# Mutating a minibinder against a Sulfobacillus thioesterase

The target was a thioesterase from Sulfobacillus, possibly a single domain of the full protein. Its binding site combined an exposed β-strand edge with the neighboring helices and loops.

Target sequence: MSNSPTQWETVVRWAECDAAGIIYHARVFDWFSEARVSWLAEHALSYYHVLRPQGVELLVKSAHAHFRHALAPGDRVRVTIRLQQITPTRATFHYEGFLWREEWILALEGETDHAFVQGGRAQRLDRRHPDIYQAFCESLEITGGMRSSAQQEAQ

Starting minibinder, 83 residues: MELKDLKVNLINLKTKEVLPGKLTIEEKDGEIKISFKSDDGSKLIHIYLPPDINVEPLIPALEKGEPFIFRPDGYPLEITKNK

All structures and outcomes described here were predicted by computation, and none was measured in an experiment.

In the starting model, the binder's fourth strand paired with that edge: binder Leu44, His46 and Tyr48 formed backbone hydrogen bonds with target Lys61, Ala63, Ala65 and Phe67. Between them, binder Ile45 and Ile47 faced a hydrophobic patch around target Ala26, Phe29 and Phe67. The following loop, the first helix and the fifth strand covered the adjacent surface. Each design was made from the running best and compared with it.

1. Pro50Leu was predicted to bind far worse than the starting design. This binder loop proline had nestled against target His25, Phe67, His69 and Ala70, and with leucine the binder could not be placed reliably. The compact ring probably suited both that niche and the shape of the loop leaving the paired strand.

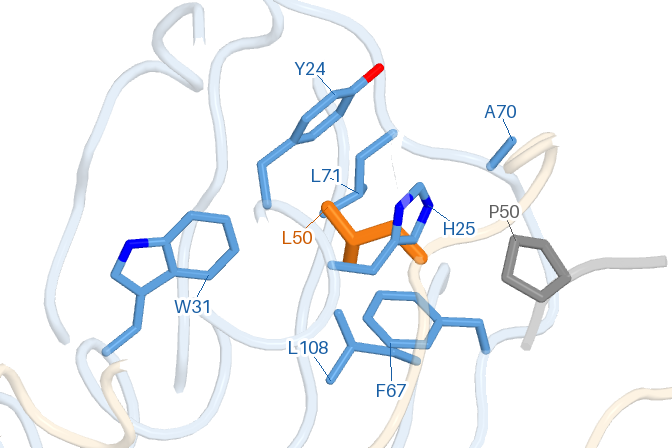
Pro50Leu overlaid on the earlier pose, with the old side chain in gray, the new one in orange and target residues including His25, Phe67 and Ala70 in blue. Only one of the repeated predictions is pictured each time, with dashes for its possible hydrogen bonds; the text counts only contacts that most of the models share.

2. Ile45Trp scored about level with the running best and was not kept. Isoleucine had touched target Phe29, whereas tryptophan lay against Ala63, and binder Phe70 picked up a contact with Phe29. The hydrophobic packing seemed to have been redistributed without net gain.

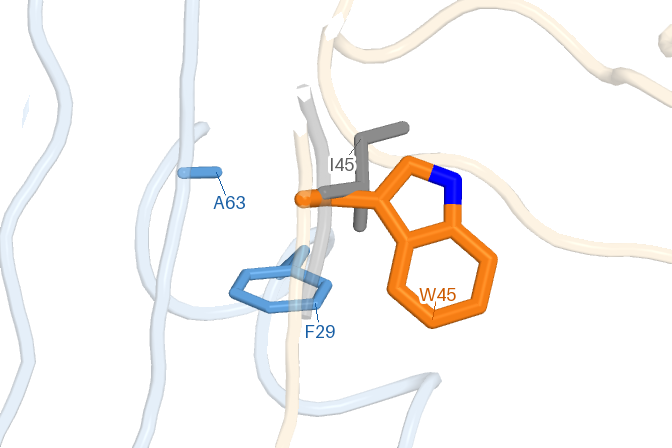
Ile45Trp with target Phe29 and Ala63.

3. Ile47Asn was strongly disfavored by the calculation. Isoleucine had reached from the paired strand to target Ala26, Phe29 and Phe67, and the mutant gave no trustworthy binding arrangement. An amide among these nonpolar side chains would likely shed its water without finding replacement hydrogen bonds.

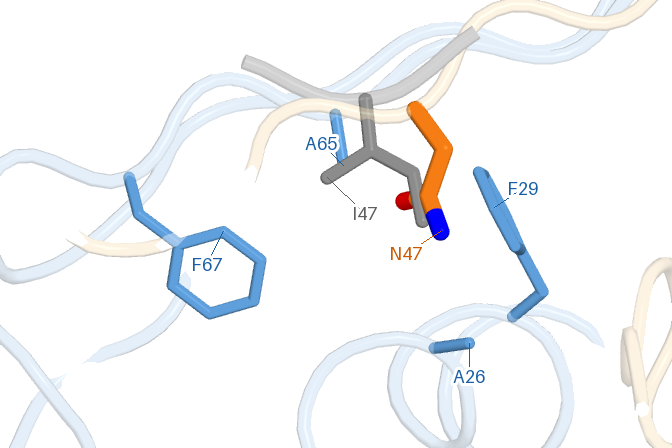
Ile47Asn overlaid on the earlier pose, with target Ala26, Phe29, Ala65 and Phe67.

4. Asp52Glu left predicted binding essentially unchanged, so aspartate stayed. The longer glutamate rested on target Ala70, which the original loop residue had only grazed, but this small contact apparently added little.

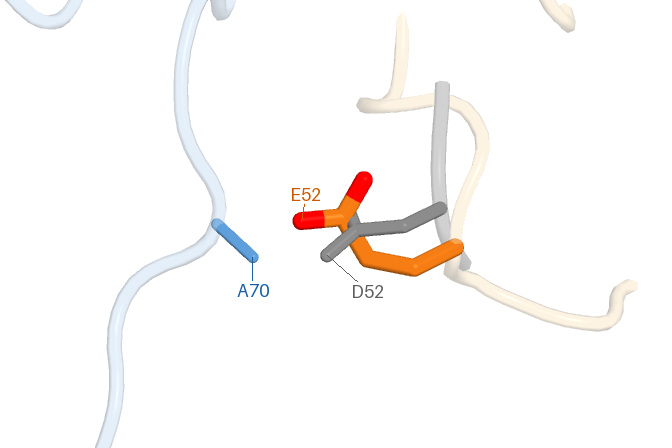
Asp52Glu beside target Ala70.

5. Lys43Gly was predicted to impair binding. Lysine, at the start of the paired strand, had donated a hydrogen bond to the backbone of target Val60, and with glycine the binder's placement became uncertain. Either the absence of a side chain or a more flexible strand could have been responsible.

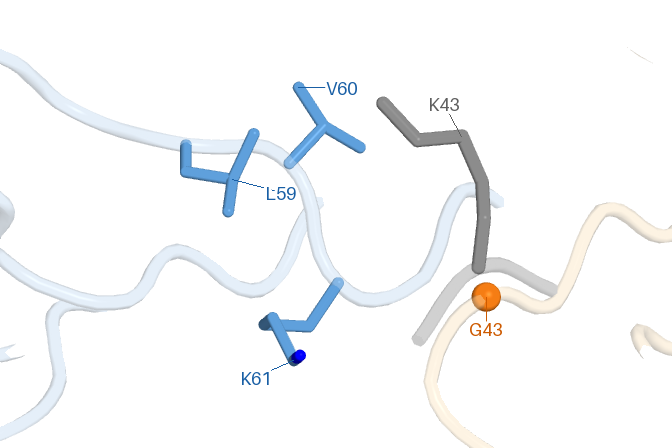
Lys43Gly with target Leu59, Val60 and Lys61.

6. With Pro72Leu the modelled interface improved, and this design became the running best. Proline, on the binder's fifth strand, had only skimmed target Phe29, Ser33, Arg36 and Val60. Leucine packed against Phe29, Val60 and Ala63, suggesting that its extra reach filled a hydrophobic space between the target's helix and strand.

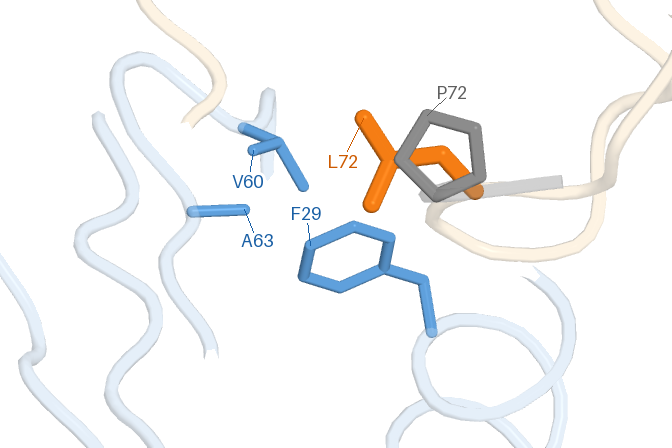
Pro72Leu among target Phe29, Val60 and Ala63.

7. Leu44Met made no appreciable difference to the prediction and was set aside. Methionine preserved the backbone hydrogen bonds to target Lys61 and Ala63 and added a contact with Ser62. The position appeared to contribute mainly through its backbone.

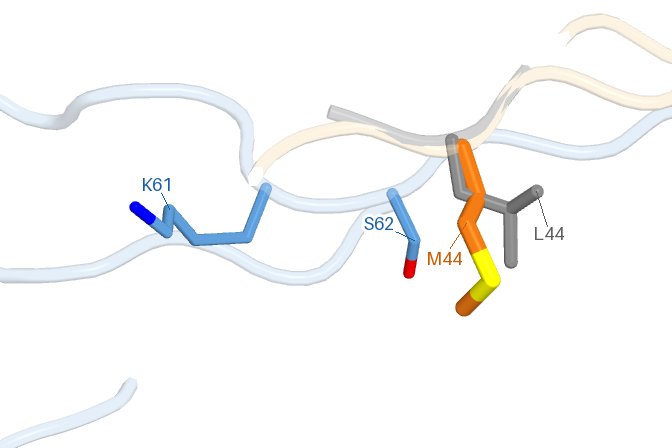
Leu44Met beside target Lys61 and Ser62.

8. Lys43Leu scored above the running best and was carried forward. The hydrogen bond to the backbone of target Val60 gave way to nonpolar packing on the same residue, while binder Ile53 lost its contact with target Ala70. Taken with the glycine result, this suggested that the hydrogen bond was dispensable as long as a suitable side chain remained to cover Val60.

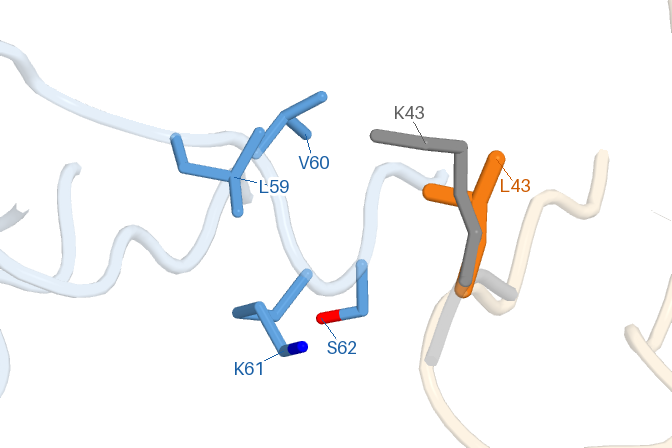
Lys43Leu with target Leu59, Val60, Lys61 and Ser62.

9. Ile53Val/Ile69Phe was predicted to bind better, and both mutations were retained. In the binder loop, valine kept the contact with target His25 and also reached Ala70. Phenylalanine at 69, like the isoleucine before it, merely brushed target Ile23. Binder Ile47 meanwhile shifted from target His25 to Ala26 and Phe29. A better seating on the hydrophobic patch was plausible, but neither mutation was tested alone, so the credit could not be assigned.

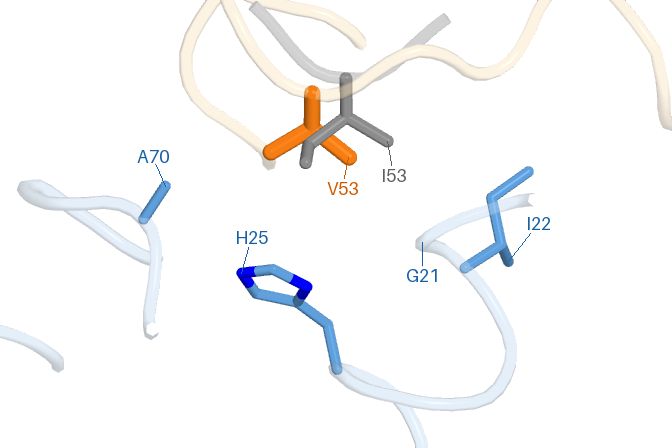
Ile53Val with target Gly21, Ile22, His25 and Ala70.

10. The calculation was indifferent to Leu44Ile, and leucine remained. The backbone pairing with target Lys61 and Ala63 persisted. Although β-branched residues generally suit strands, leucine, methionine and isoleucine all served about equally here, consistent with a main-chain role.

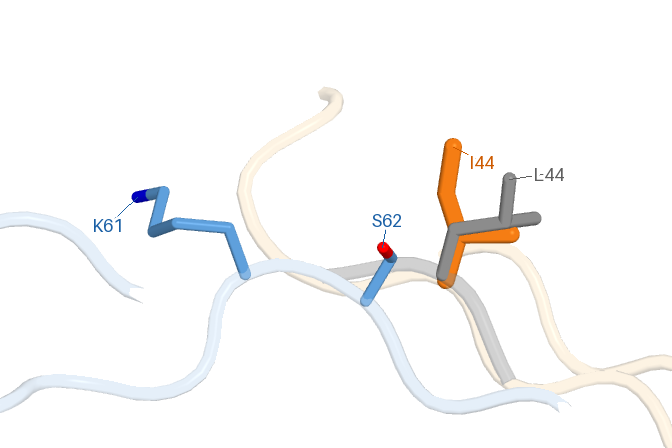
Leu44Ile beside target Lys61 and Ser62.

11. Ala61Met was favored by the calculation and joined the running best. Alanine, in the binder's first helix, had made no persistent target contact, and methionine just reached target Ala19. Nearby, binder Pro57 gained packing on target Asp18, while binder Ile47 moved back from target Ala26 and Phe29 to His25. The light methionine contact hardly explained the gain, which may have come from a subtle repositioning of the helix.

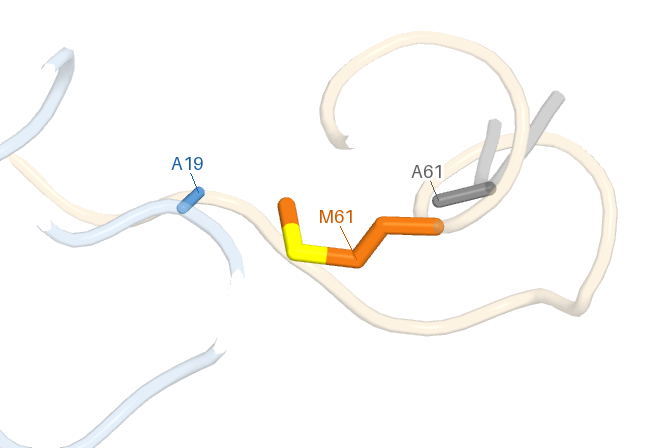
Ala61Met near target Ala19.

12. With Asp52Val/Phe68Tyr the modelled interface deteriorated, and both were dropped. Binder residue 52 remained in glancing contact with target Ala70. Tyrosine kept the phenylalanine's packing on target Ile22, Ile23 and Ala26 and added hydrogen bonds to the backbone of both isoleucines, while binder Ile47 again exchanged target His25 for Ala26 and Phe29. Burying the hydroxyl may have cost more than those bonds repaid, or valine may have suited the loop poorly; the paired mutations left this unresolved.

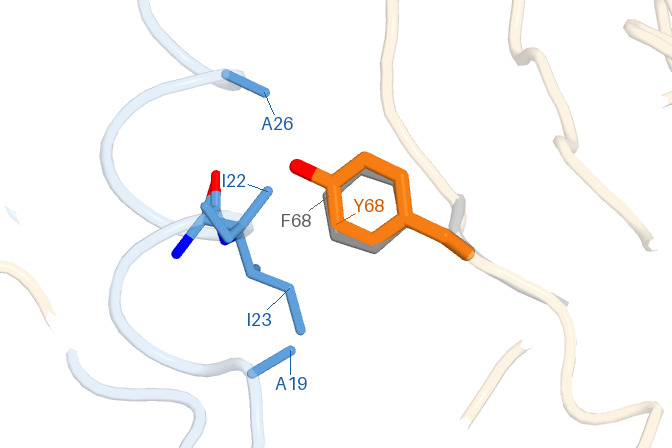
Phe68Tyr with target Ala19, Ile22, Ile23 and Ala26.

13. Leu72Trp scored far below the running best. Tryptophan retained the contacts with target Phe29 and Val60 and extended to Ala63. However, neighboring binder Asp73 left target Val60 and hydrogen-bonded to Ser33, and binder Pro57 came away from target Asp18. A space that proline had underfilled and leucine had suited was probably too tight for an indole ring.

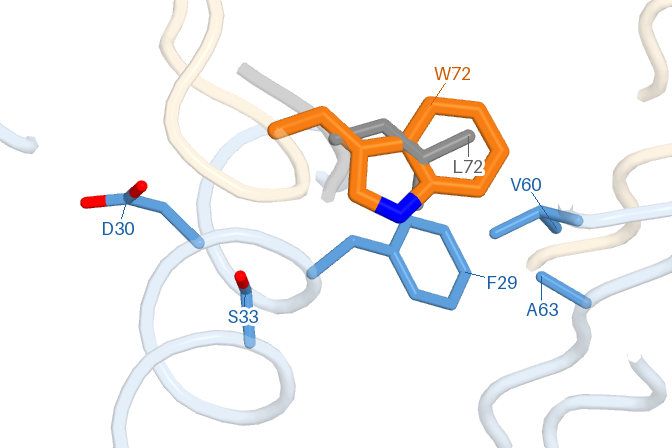
Leu72Trp among target Phe29, Asp30, Ser33, Val60 and Ala63.

14. Phe70Trp was predicted to bind worse. The larger ring settled on target Ala26, which phenylalanine had only brushed, and binder Tyr48 gained a contact with target His64. Yet binder Leu43, Pro57 and Phe68 lost their packing on target Val60, Asp18 and Ile23, respectively, and binder Arg71 approached the like-charged target Arg27. Extra bulk on the fifth strand seemed to buy local contact at the expense of the wider fit.

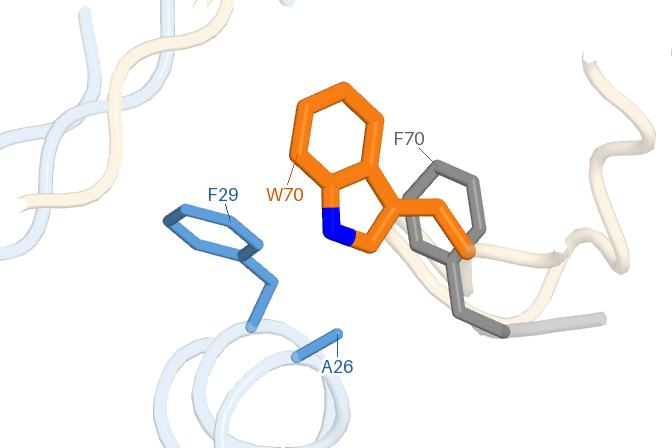
Phe70Trp with target Ala26 and Phe29.

15. Pro50Leu, repeated on the current running best, was disfavored by the calculation. Proline had packed on target Phe67, His69 and Ala70. This time leucine could be placed, and it touched Arg68 instead of Phe67, while binder Val53 lost target Ala70. The penalty was milder than before, but both results pointed to a niche better suited to proline.

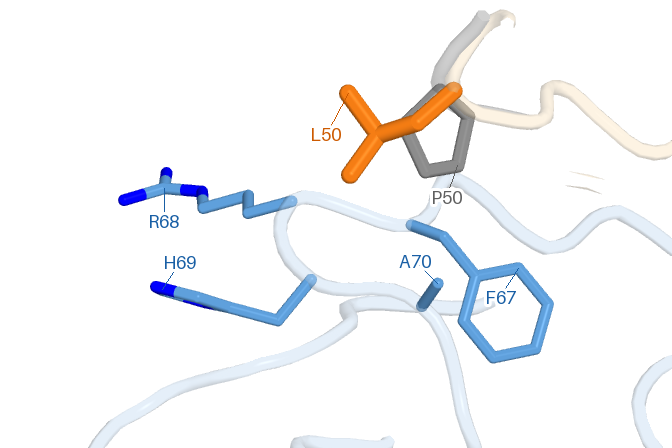
Pro50Leu with target Phe67, Arg68, His69 and Ala70.

16. Tyr48Phe scored on a par with the running best and was not adopted. Phenylalanine maintained the backbone bonds to target Ala65 and Phe67 and the packing on His66. It also touched target His64, and binder Asp73 gained a hydrogen bond to the backbone of target Val60. The tyrosine hydroxyl appeared unnecessary.

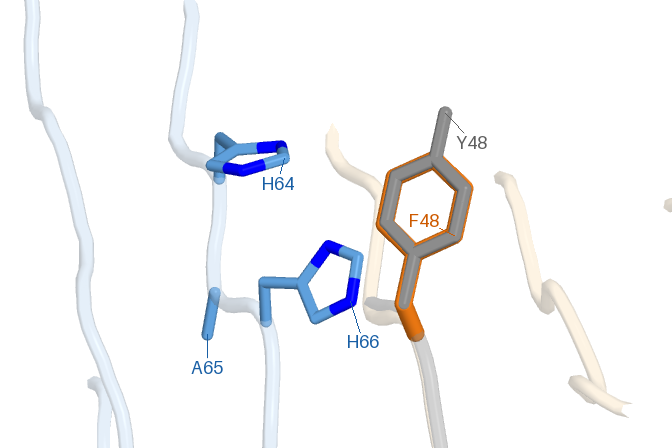
Tyr48Phe with target His64, Ala65 and His66.

17. After Tyr48Ile, predicted binding was much the same, and tyrosine stayed. Isoleucine made the same backbone bonds and still lay against target His66, so even the aromatic ring seemed optional. Elsewhere, binder Pro57 traded target Asp18 for Ala20, and the backbone of binder Gly74 hydrogen-bonded to target Ser33.

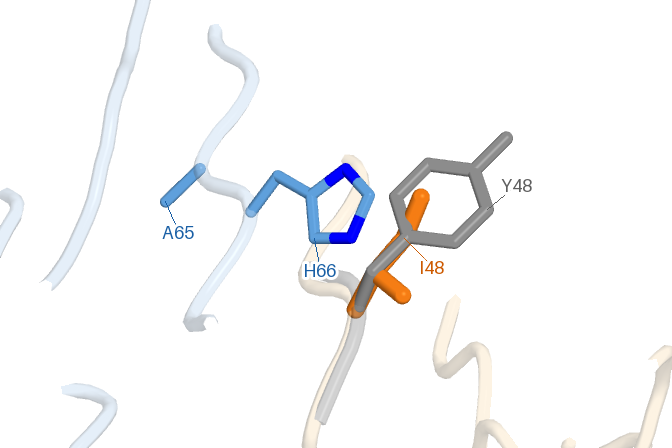
Tyr48Ile beside target Ala65 and His66.

The best design overall was design 11, which carried Lys43Leu/Ile53Val/Ala61Met/Ile69Phe/Pro72Leu. It was predicted to bind far better than the starting minibinder, and its interface was modelled with confidence.

Final sequence: MELKDLKVNLINLKTKEVLPGKLTIEEKDGEIKISFKSDDGSLLIHIYLPPDVNVEPLIPMLEKGEPFFFRLDGYPLEITKNK

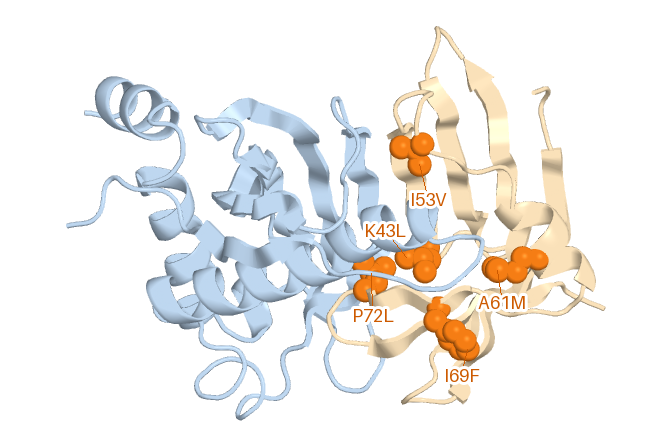
The final complex, with the target in pale blue, the binder in pale orange and the side chains that differ from the start as orange spheres.

Against this target, the predictions favored a binder that paired with the exposed strand and covered the adjoining surface with well-sized hydrophobic side chains. Binder positions 44, 46 and 48 carried the backbone pairing, and 44 and 48 tolerated the hydrophobic replacements tried. The side-chain preferences were for a nonpolar residue at 47 near target Phe67, proline at 50 against target Phe67, His69 and Ala70, leucine at 43 on target Val60, and leucine at 72 between target Phe29 and Val60. Methionine at binder position 61 and the Val53/Phe69 pair were also favored, for less certain reasons. Binder Val55, Leu58 and Phe68 covered target Ile22, and binder Arg71 and Asp73 formed salt bridges with target Asp30 and Arg36, although none of these was tested by a single mutation.

The predictions argued against glycine at binder position 43, a polar amide at 47, leucine at 50, the Val52/Tyr68 combination, and tryptophan at 70 or 72. A larger side chain could add local contacts and still lower predicted binding, apparently by unsettling the rest of the interface.